# Reading the interface between a minibinder and a molybdopterin converting factor

Our target was the small subunit of molybdopterin converting factor from Desulfosporosinus: MGSPIRNGGHIRLAIETLKGETDVRVTIKLFATFRDGRFKVEERELSEGTCVLDIIQPLNIKPEEIAICLLNGKDAKEHTVLKDGDTLALFPPVGGG

We started from this 93-residue minibinder: QNLPFLHNASLATIGLGAAISAANESKDKKALRAIKKAKSLKEIRRVFRRILRKNAKKIRKKYGLSKKQLRKARREGASNPSLMDDFKEALLQ

Structure prediction before any mutation:
Amino acid sequence: MGSPIRNGGHIRLAIETLKGETDVRVTIKLFATFRDGRFKVEERELSEGTCVLDIIQPLNIKPEEIAICLLNGKDAKEHTVLKDGDTLALFPPVGGG
Amino acid sequence: QNLPFLHNASLATIGLGAAISAANESKDKKALRAIKKAKSLKEIRRVFRRILRKNAKKIRKKYGLSKKQLRKARREGASNPSLMDDFKEALLQ
Repeated sequence: MGSPIRNGGHIRLAIETLKGETDVRVTIKLFATFRDGRFKVEERELSEGTCVLDIIQPLNIKPEEIAICLLNGKDAKEHTVLKDGDTLALFPPVGGG
Repeated sequence: QNLPFLHNASLATIGLGAAISAANESKDKKALRAIKKAKSLKEIRRVFRRILRKNAKKIRKKYGLSKKQLRKARREGASNPSLMDDFKEALLQ
């Protein structure tokens, strides 16, 4: 467990263990038309330091398509970093429909 | 324009986001209990309108809305059943 983990096979094992311990589990909720062809609610394990922009890219959602972005029910920005246990909710523009 | 997201958002959508955010930021336990117990669209609308009215000054300042715009946001949001369902679902988290 010490400093020598940085070499050989012990480094690989330690890195994999640390990745598992440093990964964050977040809940992603999509609303309205964002659900079409996607999902309503999904849990994901993400690397520590992952922000909203990093989450929406694989979903094929552009920042300009998002009307409401809530992190744990509060307004969030595109560069907001998610923490373990966070819930992200995304809503598209809705013109009365 | 000063908000992190809200690109091309309708007033109904702005009202939805404002109500959710205001309820959570103010830790409005009465609103959160009421939405948990709400079983009808009428009850959901009542909670939505109450949050927007209770927090009207703060919301208008935060989102750059006139009194007329906030009234329209409240009316149009409340009249949209799918937005009210989304409002309830978002608050139950």

The site spanned the target's strand residues F31, I68, L70 and F91, the stretch from P63 to A67, loops carrying G73 to E78 and P92 to V94, and helical R35. Nothing was tested at the bench: all structures and effects on binding came from a model.

## 1. Y63F

Y63F came out behind the starting design in the prediction. Binder Y63, in helix 3, had hydrogen-bonded to target D75. Phenylalanine lacks the necessary hydroxyl, a plausible cause, although the variant could not be placed reliably.

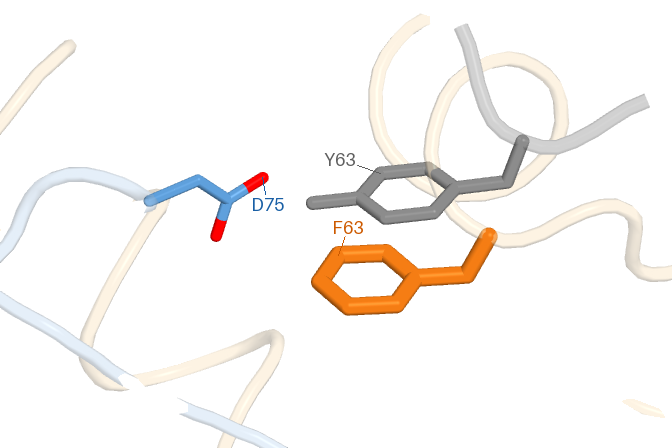
Y63F beside target D75, with the old side chain gray, the new one orange and target residues blue. The close-ups each come from a single predicted structure, whose polar contacts are dashed; the description keeps to bonds found in a majority of the models.

## 2. F5I+I20V+D86E

Predicted binding was reduced by F5I+I20V+D86E. On the binder, loop residue F5 had nestled among target P63, I66, C69 and A76 to E78, I20 had met target L70, and D86 target F31. The new pose was uncertain, and no single change could be blamed.

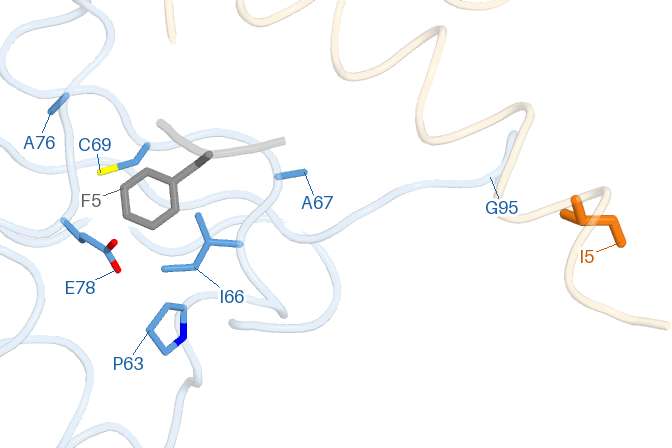
F5I laid onto the earlier pose, near target P63, I66, C69 and E78.

## 3. S10L+K62Y+N80M

S10L+K62Y+N80M was predicted to be severely damaging, and gave no dependable pose. Binder loop residues S10 and N80 had made little or no contact. Tyrosine could not reproduce binder K62's salt bridge with target D75, which may have contributed.

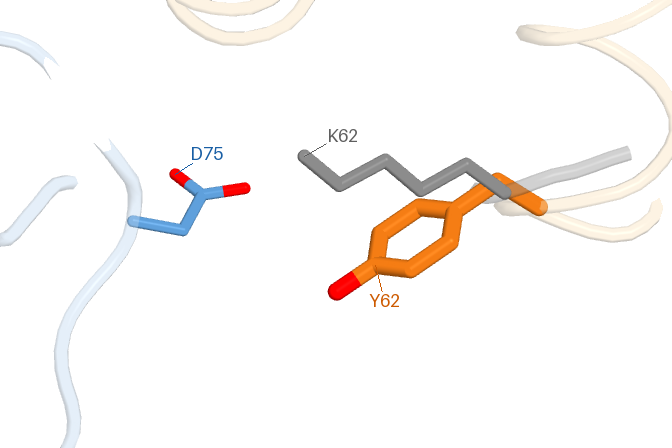
K62Y beside target D75.

## 4. F5A

F5A left predicted binding about unchanged, and was not kept. Alanine gave up the ring's broad contact and only grazed target E64, I66 and A67. Binder H7 left target E64, while binder A9 reached target P93, perhaps offsetting some of the loss.

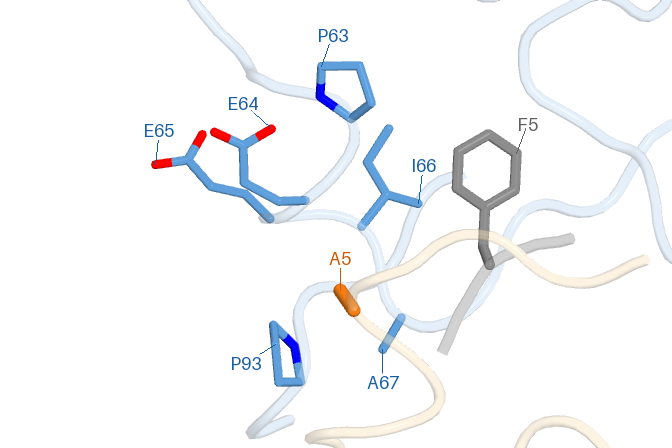
F5A near target P63, E64, I66 and A67, with the old binder laid onto the new pose.

## 5. F5W+L6Y+Q93M

Predicted affinity increased with F5W+L6Y+Q93M, which became the running best. Binder W5 occupied the phenylalanine's pocket and added a hydrogen bond to the backbone of target A76, something an indole NH can offer. Binder Y6 kept the backbone bond to target A67 and also rested against that residue. At the binder's tail, M93 traded target K29 for N72, T87 and A89. Any of these changes could have helped.

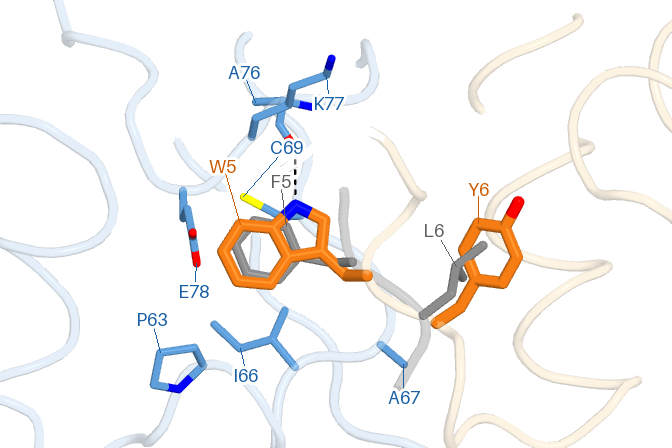
F5W and L6Y among target P63, I66, A67, C69 and A76 to E78.

## 6. Y6M+L16I+E89A

Y6M+L16I+E89A fell behind the running best in the prediction. Binder M6 touched target I68 but lost the backbone bond to A67. In helix 1, binder I16 gave up leucine's contacts with target I68 and F91. In helix 5, binder A89 still met target F31, but had no charge to pair with R35.

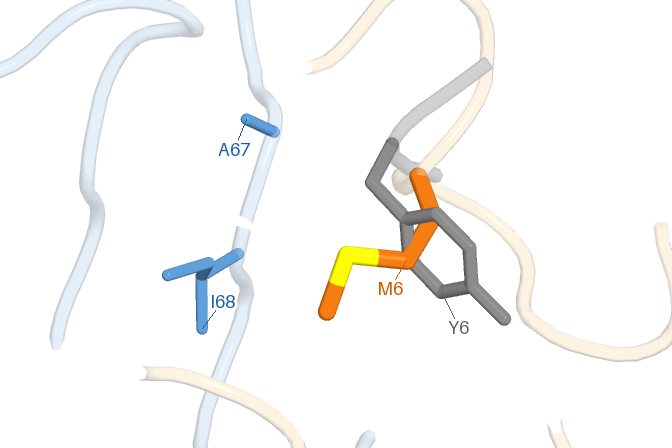
Y6M near target A67 and I68.

## 7. K62W+L83E+E89D

With K62W+L83E+E89D, predicted affinity decreased. Binder W62 lost the salt bridge to target D75, and E83, like the leucine before it, merely brushed the target. Binder D89 kept its charge but scarcely reached target F31 and R35, suggesting that glutamate's extra length mattered.

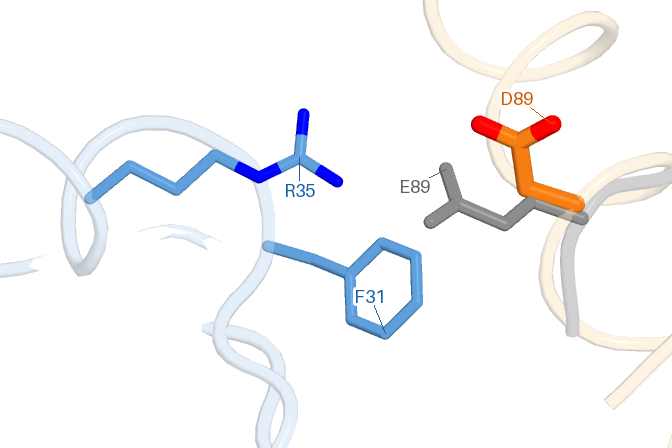
E89D beside target F31 and R35.

## 8. N2G+L83Y+A90R

N2G+L83Y+A90R came out far behind in the prediction. The original binder residues had only skimmed the target: N2 at K77, L83 at V94, and A90 at F31 and F91. Larger side chains in helix 5 may have crowded the interface, but the pose was too uncertain to tell.

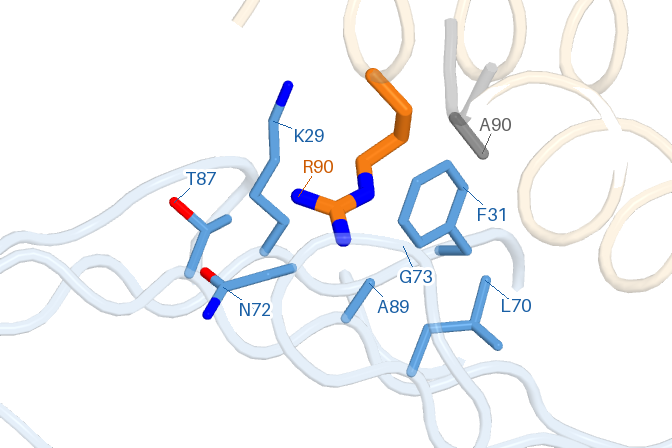
A90R near target K29, F31, L70 and A89.

## 9. N8V+L16I+D86V

The model predicted N8V+L16I+D86V to be damaging. Binder V8 left target P93, I16 kept target I68 but lost F91, and V86 kept target F91 but lost F31. Gains elsewhere, including binder A9 against target A67, apparently did not make up for the thinner coverage.

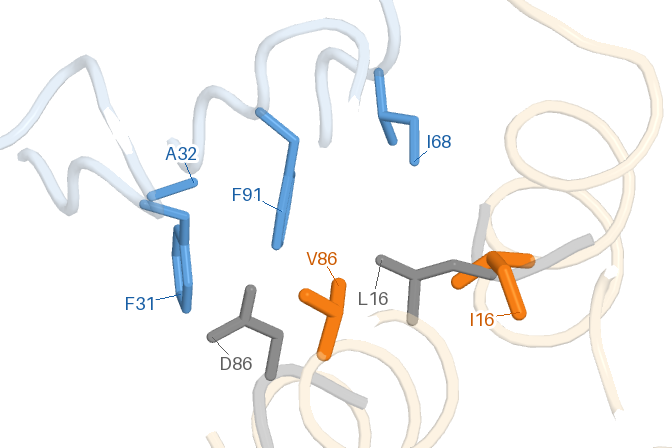
D86V and L16I near target F31, I68 and F91.

## 10. T13D

T13D greatly improved predicted binding and became the running best. In helix 1, aspartate kept threonine's hydrogen bond to the backbone of target V94, while exchanging contact with target I68 for A67, P93 and V94. Binder A9 gained target A67, N24 gained target K74, and S21 bonded to the backbone of target D75.

No salt bridge appeared. A carboxylate is a good acceptor for a backbone NH, so it may have seated the helix better.

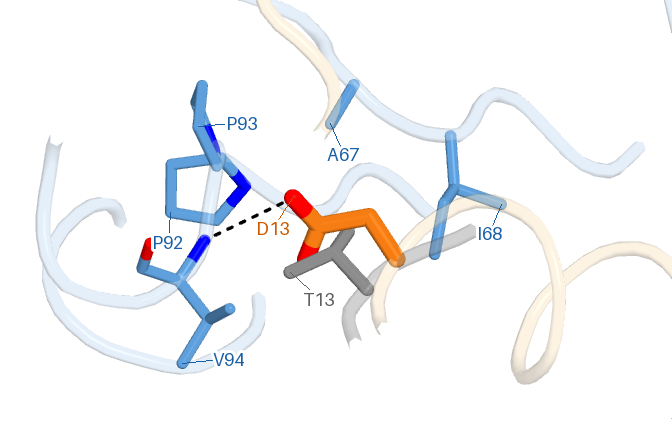
T13D among target A67, I68, P93 and V94.

## 11. L3A+L16I+A90Q

Predicted affinity dropped sharply with L3A+L16I+A90Q, and the binder took a different pose. Binder position 3 stayed clear of the target, I16 lost target I68 and F91, and Q90 brushed a wider area without settling. Isoleucine's branching near the backbone may have fitted poorly at 16, though that change was never tried alone.

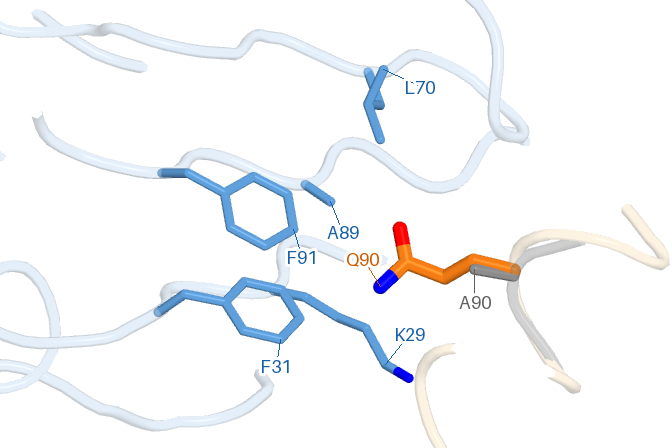
A90Q near target K29, F31, L70 and F91, with the old binder laid onto the new pose.

## 12. G17A+K62R+E89R

G17A+K62R+E89R was predicted to be highly damaging. Binder A17 gained firmer contact with target I68, but R62, although still positive, lost the salt bridge to target D75. Binder R89 put a positive charge beside target R35, probably turning attraction into repulsion.

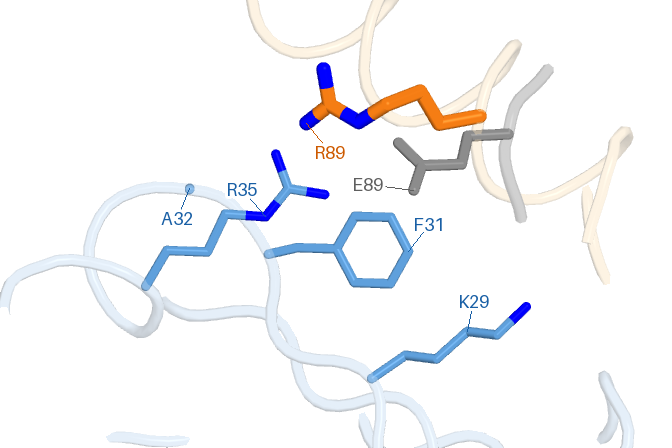
E89R near target F31 and R35.

## 13. S21T

S21T came out ahead in the prediction and was carried forward. In helix 1, threonine kept the hydrogen bond to the backbone of target D75 and gave up a second bond to that residue. It now lay against target K74 and D75, plausibly thanks to its extra methyl group. Binder D13 also reached target I68, and binder E25 no longer sat near the like charge of target D75.

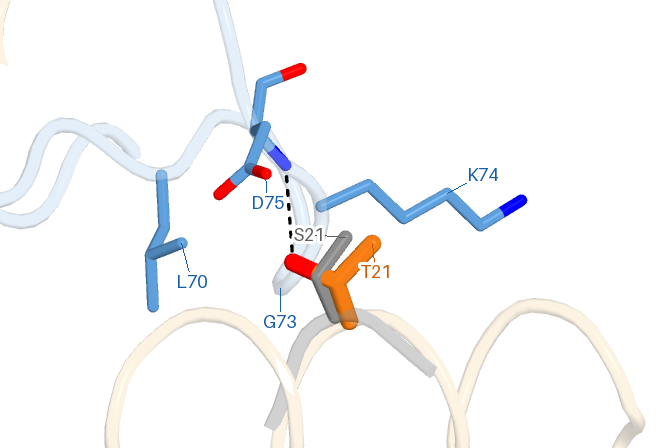
S21T beside target G73, K74 and D75.

## 14. I20Q

I20Q greatly reduced predicted binding. Glutamine still reached target L70 but lost G73, and binder N24, a turn along helix 1, lost target K74. A polar amide was probably a poor substitute for isoleucine against this nonpolar surface.

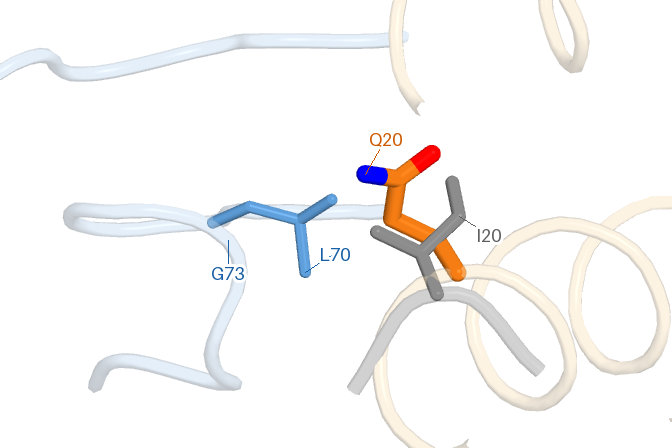
I20Q beside target L70 and G73.

## 15. Y63M

Predicted affinity decreased with Y63M. Methionine lost both the hydrogen bond and the close contact with target D75, despite gains by binder P4 and D86 elsewhere. Like phenylalanine, it had no hydroxyl, which strengthened the case that the carboxylate favored a donor here.

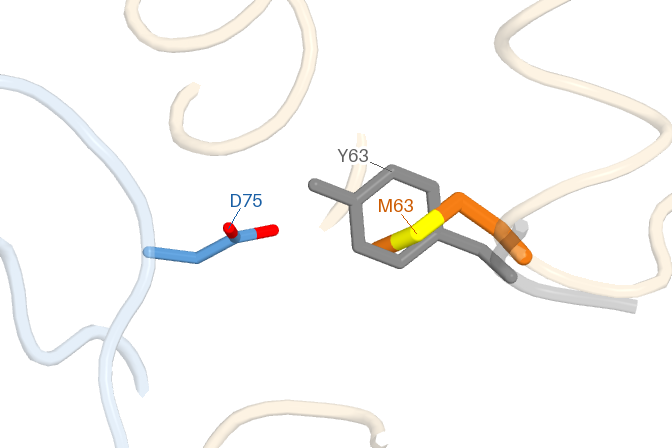
Y63M beside target D75.

## 16. Y6W+A12E+A90S

Y6W+A12E+A90S ended up well behind in the prediction. Binder Y6 had by then been hydrogen-bonding to target D75, which tryptophan only grazed. Binder E12 brushed target V94, and S90 retained target F31 and F91. Binder N8, A9 and I20 also lost contacts, so the damage may have been distributed.

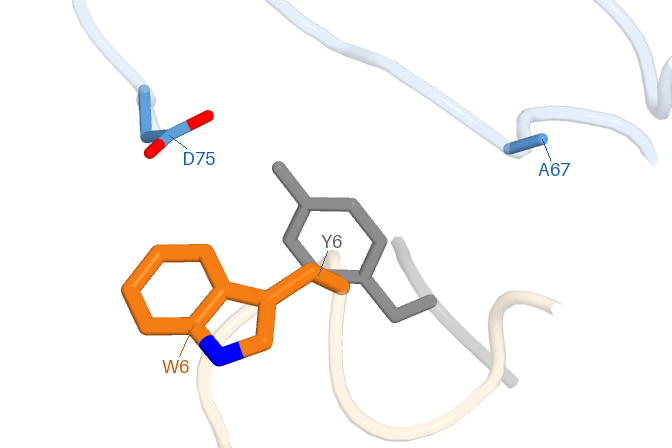
Y6W near target A67 and D75.

## The resulting design

The best design was variant 13, combining F5W+L6Y+Q93M, T13D and S21T. It came out far ahead of the start in the prediction, with a confidently modelled interface.

Its sequence was: QNLPWYHNASLADIGLGAAITAANESKDKKALRAIKKAKSLKEIRRVFRRILRKNAKKIRKKYGLSKKQLRKARREGASNPSLMDDFKEALLM

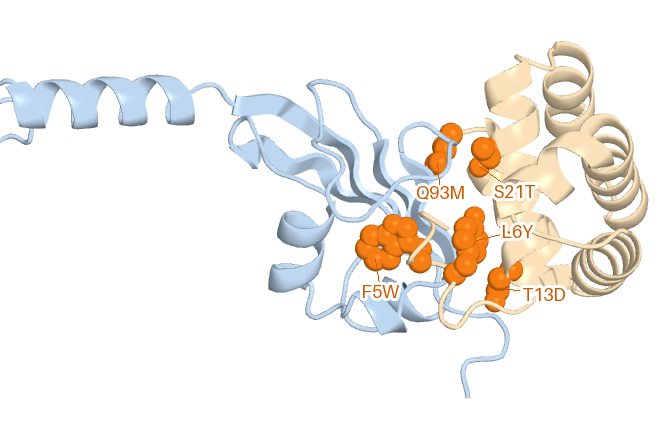
The final complex, with the target pale blue, the binder pale orange and side chains differing from the start as orange spheres.

So what did the predictions favor? Along binder helix 1, they favored aspartate at 13 against the target's P93–V94 loop, nonpolar isoleucine at 20 against target L70 and G73, and threonine at 21 against target K74 and D75. Target D75 also favored the hydroxyl of binder Y63. Each preference rested on a single change.

Grouped changes gave more tentative support to binder Y6 and K62 near target D75, L16 against target I68 and F91, and M93 at the tail. Binder W5 filled the pocket around target I66 and C69, although alanine had been tolerated there. In helix 5, the predictions leaned toward glutamate at 89, long enough to reach target R35, and a small alanine at 90.

They argued against a polar amide at binder position 20 and against losing the hydroxyl at 63, and less firmly against isoleucine at 16, positive charge at 89 and bulk at 90.